The target is ribosome maturation factor RimM from an unclassified Zixibacteria bacterium, possibly a single domain of it.

Target sequence: MFVPNRQSNRVSLGIISKTRGLKGEVVVTPLATSPKTLLTIREVFLLPEKPPFIIEKVRQFKNKVLLKLKGIDTPEQAQSLVGKYLEVEKESLAKLKADEYYIFDLIGLEVETEDKQYLGKVKEIIENLANAIIWVESEEKTYYIPATKEAVLKVDLENKKITINFNLAVEE

Starting minibinder: QEIISEEEFKEIAAEILKEMKKADKDQKEKLFVIFKFYYLLGKKQLEESDDDDDDKLAFERVLNYWLNKFKAVMAQQ

A model of the two together, with the target as the first chain:
């Protein structure tokens, strides 16, 4: 266990805004980041400091995130956490982003289907309430692809290519 | 397997229009792309659905109504 400089080493990702359900879930309002970043973390610190809480389940709920924390199993326990900030260490956040492609790094990449049909290049990433939309253009056609694990099959940033599931694309 | 229902589409379209009325030009263009994505999902639902012709016609009319509504908003900029 290391003891980093606390003032410079943690980033707040969200705030617990309310409880939900009977089994200790909490609703998190994201700060300064998209809900997707919260979906990938495993541990969070809750101010004031304690050993980190382990995240058992996390899922997106509209523009917020639902968390189930280990050891928080009742509405009363969850209520005691309302108002607390979720923090991660900066090193963990940077590592987390490095383990996932950053969706905006896809802009300009070539897009192809599983059977190697070229569709165009990523023009822009449009965020919406549930997920991002990948806007793909060629000289002749426009496609929109949801930025989901089901639709984006492979990302090769080194070769500047994305492979997508064409069944989940829509053509303008 | 249902791609998008008529009711889901109407709810999403109405929410997008509400946000579009508050948006500047750049944000309106992004909101229009979001709308077009859901519109195209609705078209795909019509093409792939086994629903009867009356239900498909009703949904198609909803899709056309909202498309024309958003096009009119975009033409005002």
């Amino acid at each position: 266990m290391f003891v980093p400089n606390r003032q410079s080493n943690r980033v707040s990702l969200g705030i617990i805004s309310k409880t939900r359900g009977l089994k200790g879930e909490v609703v998190v309002t994201p700060l300064a980041t998209s809900p997707k970043t919260l979906l990938t973390i495993r541990e969070v610190f809750l101010l004031p400091e304690k050993p980190p809480f382990i995240i058992e389940k996390v899922r997106q709920f509209k523009n917020k995130v639902l968390l189930k924390l280990k050891g928080i199993d009742t509405p009363e326990q969850a209520q005691s956490l309302v108002g607390k900030y979720l923090e991660v260490e900066k090193e963990s956040l940077a590592k987390l982003k490095a383990d996932e492609y950053y969706i905006f790094d896809l802009i300009g990449l070539e897009v192809e289907t599983e059977d190697k049909q070229y569709l165009g290049k990523v023009k822009e990433i449009i965020e919406n309430l549930a997920n991002a939309i990948i806007w793909v253009e060629s000289e002749e056609k426009t496609y929109y692809i949801p930025a989901t694990k089901e639709a984006v099959l492979k990302v090769d940033l080194e070769n500047k290519k994305i492979t997508i599931n064409f069944n989940l694309a829509v053509e303008e | 397997q249902e791609i998008i229902s008529e009711e889901e589409f109407k709810e999403i379209a109405a929410e997008i229009l509400k946000e579009m009325k508050k948006a500047d030009k750049d944000q309106k263009e992004k909101l229009f792309v979001i709308f077009k994505f859901y519109y195209l999902l609705g078209k795909k639902q019509l093409e792939e659905s086994d629903d009867d012709d009356d239900d498909k016609l009703a949904f198609e009319r909803v899709l056309n109504y909202w498309l024309n509504k958003f096009k009119a908003v975009m033409a005002q900029q």

All structures and outcomes here come from computational prediction rather than measurement, and real binding may differ.

Step 1. Under binder mutations F37->Y and K44->M, predicted affinity moves downward. Both sit on helix 2. Y37 keeps the contacts of F37 with target I133, Y144, P146 and V170. M44 rests against target V170 but cannot make the lysine's hydrogen bond to the target backbone at N167. That loss is a plausible cause, though the mutations are not tested separately. The starting design remains the template, the best design so far.

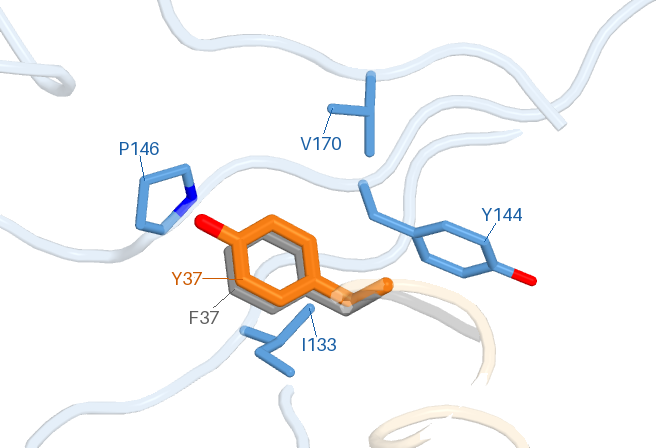
F37->Y beside target I133, Y144, P146 and V170, with the old side chain gray, the new one orange and target residues blue. The close-ups each come from a single predicted structure, whose polar contacts are dashed; the description keeps to bonds found in a majority of the models.

Step 2. The predicted effect of Y38->N on binding, judged against the template, is about neutral. Neither side chain makes a lasting target contact from this helix 2 position, so there seems little to lose in this pose. Y38 stays.

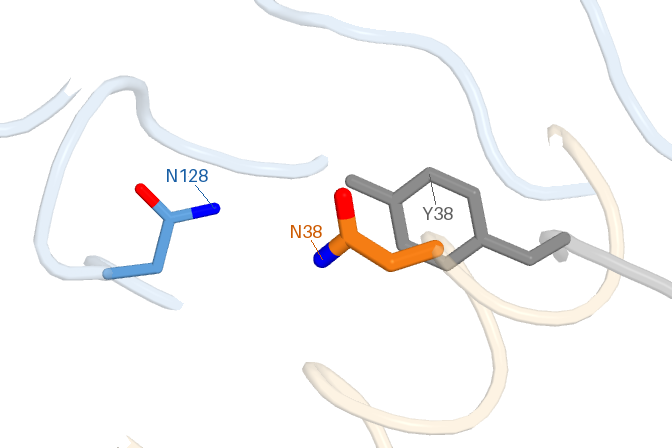
Y38->N, shown with target N128.

Step 3. Applied together, K36->I and F37->W are predicted to be severely detrimental to binding. In the template, binder K36 forms a salt bridge with target E172, and F37 lies in a hydrophobic patch. The variant cannot be placed reliably on the target. Losing the charge, crowding the patch with a larger ring, or both could be responsible. Neither is kept.

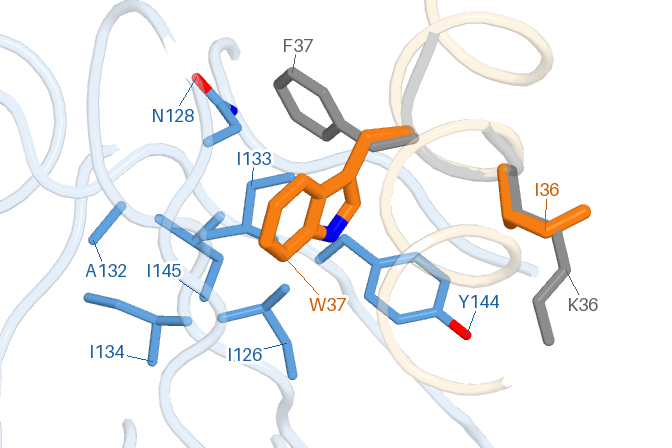
K36->I and F37->W laid onto the template's pose, with target residues including I126, I133 and Y144.

Step 4. With F37->I, the binder is expected to hold the target less firmly. Isoleucine still touches target I133 and Y144 but no longer reaches P146 or V170. The pose shifts: binder Y38 meets target I133, while binder K30 loses target E124 and I126, and binder V33 loses target Y144. A flat ring apparently spans this patch better than a short branched chain. F37 stays.

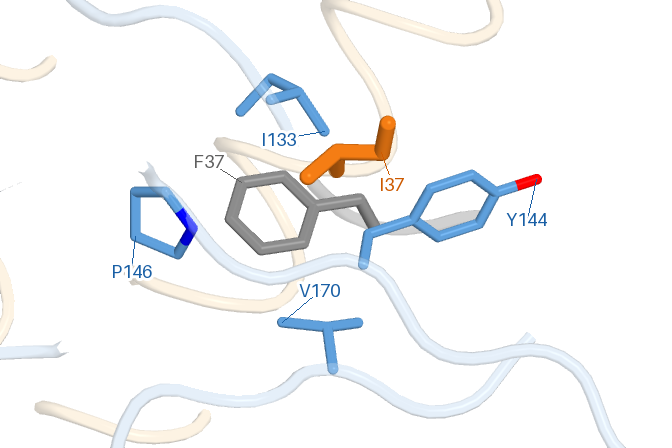
F37->I among target I133, Y144, P146 and V170.

Step 5. The K36->S variant is modelled as a far worse binder than the template and is dropped. Serine has neither the reach nor the charge to pair with target E172, and no dependable pose emerges. The salt bridge therefore looks like an anchor, and losing K36 could alone account for step 3.

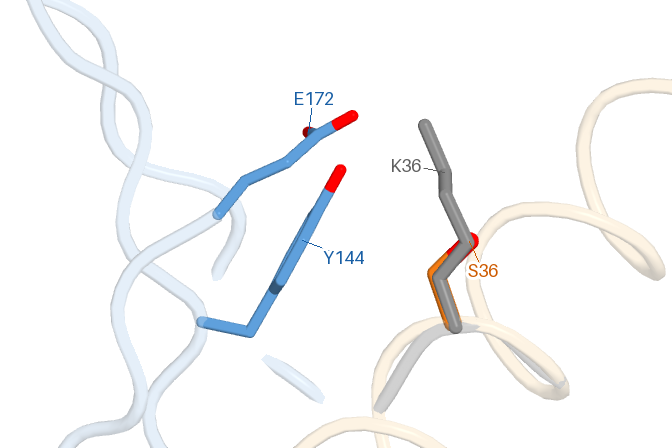
K36->S laid onto the template's pose, near target Y144 and E172.

Step 6. The computed verdict on I16->L with F37->Y is that they stabilize binding. Position 16, on helix 1, has no persistent target contact before or after, and Y37 covers the same patch as F37. The contacts do not explain the gain or assign it to either mutation, but the result points toward K44->M as the liability in step 1. Both mutations enter the template.

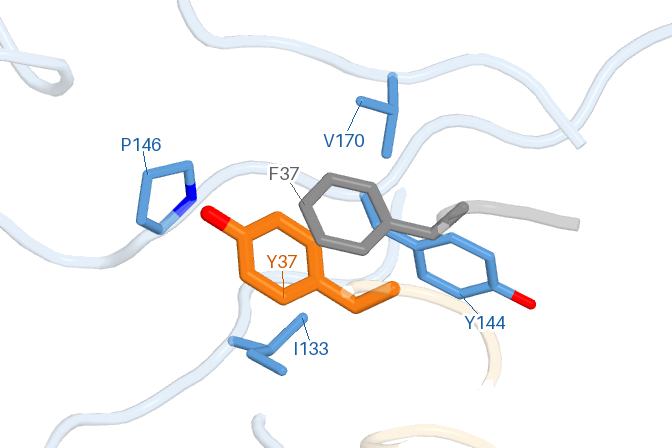
F37->Y against target I133, Y144, P146 and V170.

Step 7. Under Y37->H and L40->N, predicted affinity falls sharply. In the template, L40 sits one helical turn from Y37 and lies against target Y144, V170, E171 and E172. With both replaced, the binder's placement becomes uncertain. Smaller, more polar side chains probably cover this shared hydrophobic surface poorly, though their separate costs are unknown. The template is unchanged.

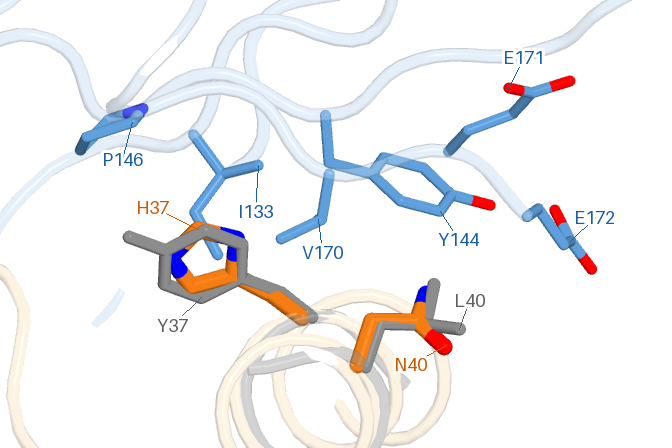
Y37->H and L40->N laid onto the template's pose, with target I133, Y144, P146 and V170 to E172.

Step 8. The expected effect of F70->I on binding is an improvement. Neither residue engages the target steadily from this helix 3 site, but binder L31 gains a contact with target N128. The effect may be indirect, perhaps through adjusted packing between the binder's helices. I70 joins the template.

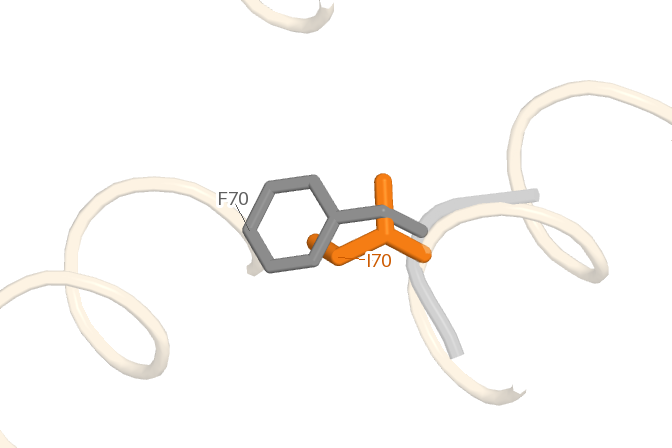
F70->I, with no target residue close enough to draw.

Step 9. Applied to this template, K30->E is predicted to be detrimental. K30, on helix 2, lies against target I126, whereas glutamate brings a negative charge near target E124 and probably repels it. Binder E19 also loses its hydrogen bond to target N128, and binder I34 loses target E127 and N131. K30 stays.

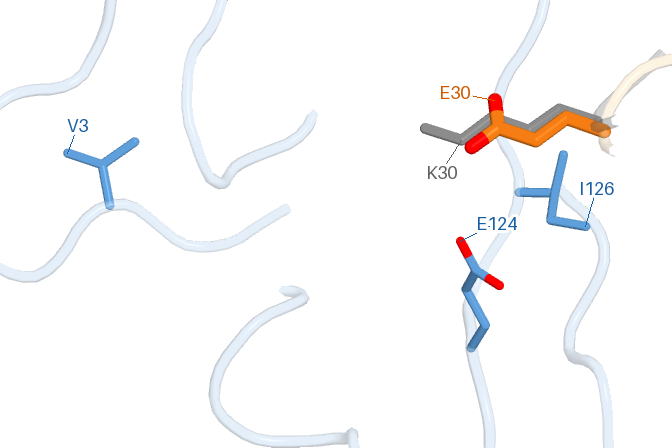
K30->E near target V3, E124 and I126.

Step 10. With E29->L and V33->K on helix 2, the modelled binder holds the target much less firmly. Position 29 stays off the interface. V33 nestles against target I126, W135 and Y144; lysine gives up Y144 and forms a salt bridge with target E124. The pose shifts, separating binder E19 and L31 from target N128, and binder K30 from target I126. A charge on this hydrophobic surface is the likelier culprit, although it is not isolated. Both are discarded.

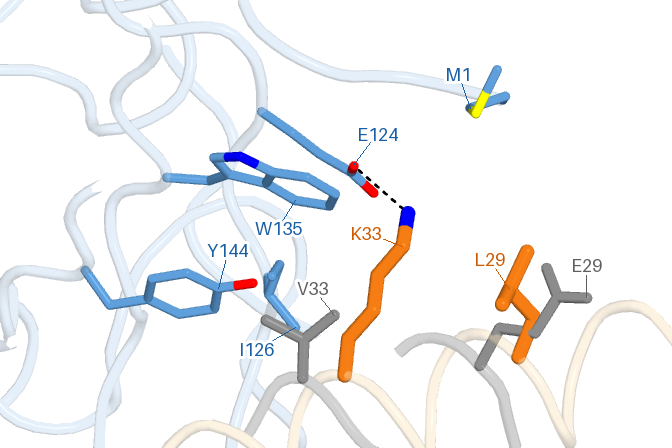
V33->K and E29->L, with target residues including E124, I126, W135 and Y144.

Step 11. The variant carrying E19->L and L40->A is a far worse predicted binder than the template. E19, on helix 1, hydrogen-bonds to target N128 and touches L129, while leucine only grazes target V82 and G83 in a shifted pose. A40 keeps target V170 but loses Y144 and E172. Binder I34 gains target I133, yet it and binder Y38 lose target N131. Either the missing polar group or the shortened side chain could matter, and neither mutation is kept.

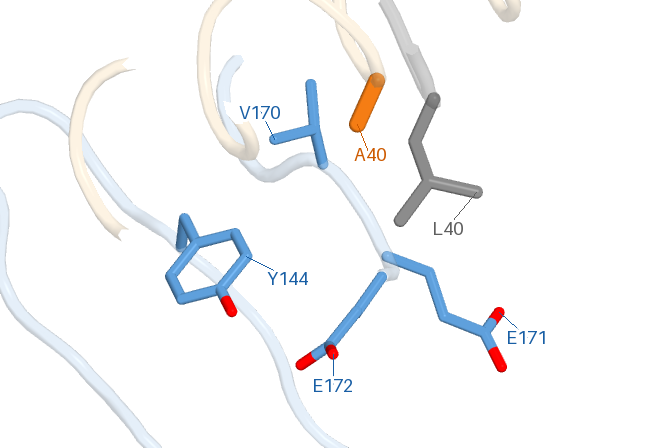
L40->A beside target Y144, V170, E171 and E172.

Step 12. For E29->R with I34->V, the computed verdict is destabilizing for binding. R29 gains a salt bridge with target E124, but where I34 touches target I126, E127, N128 and N131, valine reaches only N128. The binder shifts, picking up target L168 while losing hydrogen bonds to target N128 and N131. As in step 10, a new salt bridge seems not to repay lost packing. The template stands.

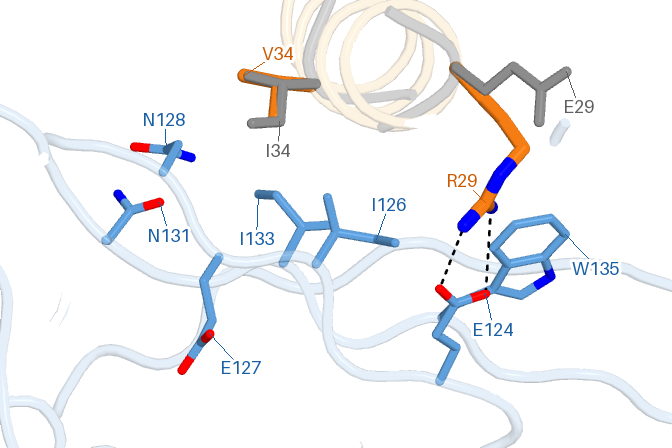
I34->V and E29->R, with target residues including E124, I126, N128 and N131.

Step 13. Under E19->M and D26->N, expected affinity declines. Methionine loses the glutamate's hydrogen bond to target N128 and its contact with target L129, while position 26, on helix 2, remains uninvolved. Binder L31 and I34 also lose contacts in that region. Together with step 11, this suggests a role for E19, though it is never mutated alone. Neither mutation is carried forward.

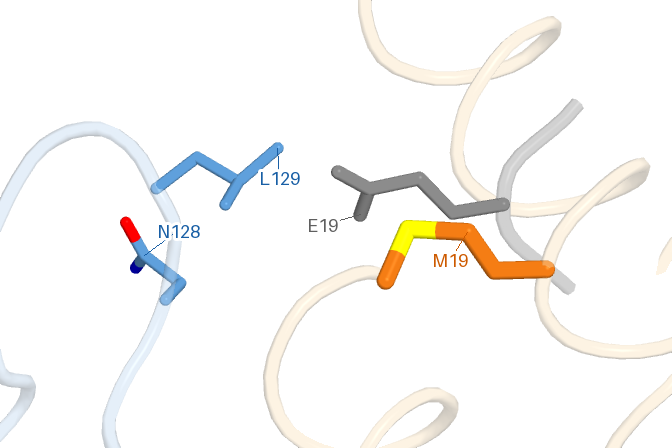
E19->M near target N128 and L129.

Step 14. The predicted effect of Y38->A is a reduction in binding. In this template Y38 leans on target N131 and hydrogen-bonds to it; alanine does neither. Binder E19 and L31 also lose target N128, despite some new packing elsewhere. Y38 had no steady partner in step 2, so its value seems to depend on the surrounding design. It stays.

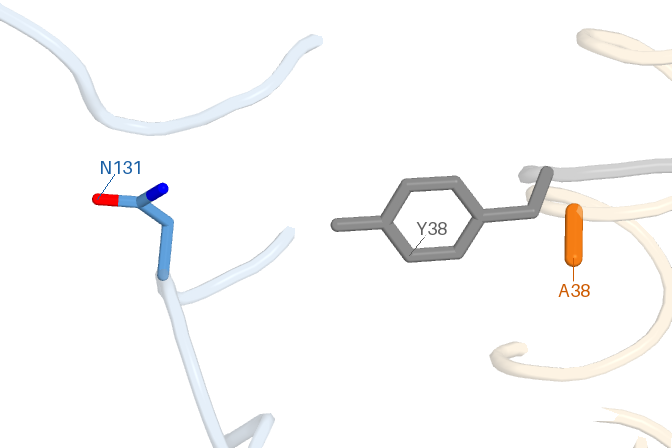
Y38->A beside target N131.

Step 15. Applied together, L41->K and I70->F are predicted to be beneficial for binding. L41, on helix 2, rests on target V170, which lysine only brushes. Position 70 returns to its starting residue, still without a steady target contact, and binder I34 loses target E127. These contacts do not explain the gain, and neither mutation is tested alone in this template. Both are kept.

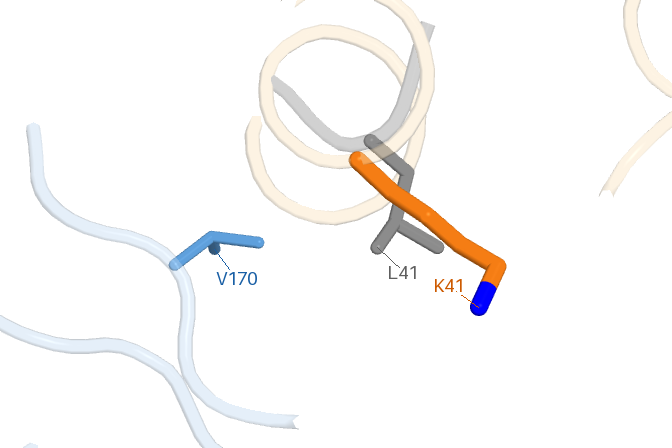
L41->K near target V170.

The best design carries I16->L, F37->Y and L41->K. It is predicted to bind far better than the start, with a confidently modelled interface.

Final sequence: QEIISEEEFKEIAAELLKEMKKADKDQKEKLFVIFKYYYLKGKKQLEESDDDDDDKLAFERVLNYWLNKFKAVMAQQ

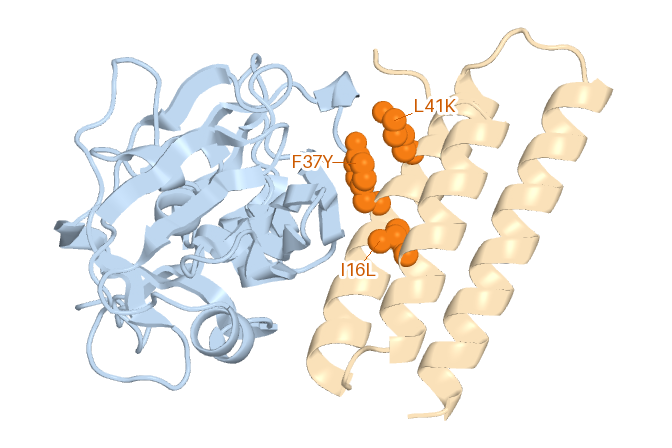
The final complex, with the target pale blue, the binder pale orange and side chains that differ from the start as orange spheres.

The predictions favor a binder whose helix 2 presents a hydrophobic face: valine at 33 against target I126 and Y144, isoleucine at 34 against target I126, N128 and N131, tyrosine or phenylalanine at 37 across target I133, Y144, P146 and V170, and leucine at 40 against target Y144, V170 and E172. Around that face they favor lysines, most clearly K36 for target E172, along with K30 beside target I126 and K44 for the target backbone at N167 and A169. Binder Y38 supplies a hydrogen bond to target N131. Binder E19 may help too, although its bond to target N128 is not among the final contacts.

They disfavor losing the lysine at 36, placing an acid at 30, and designs that shrink the hydrophobic face or make it strongly polar, even when a new salt bridge forms.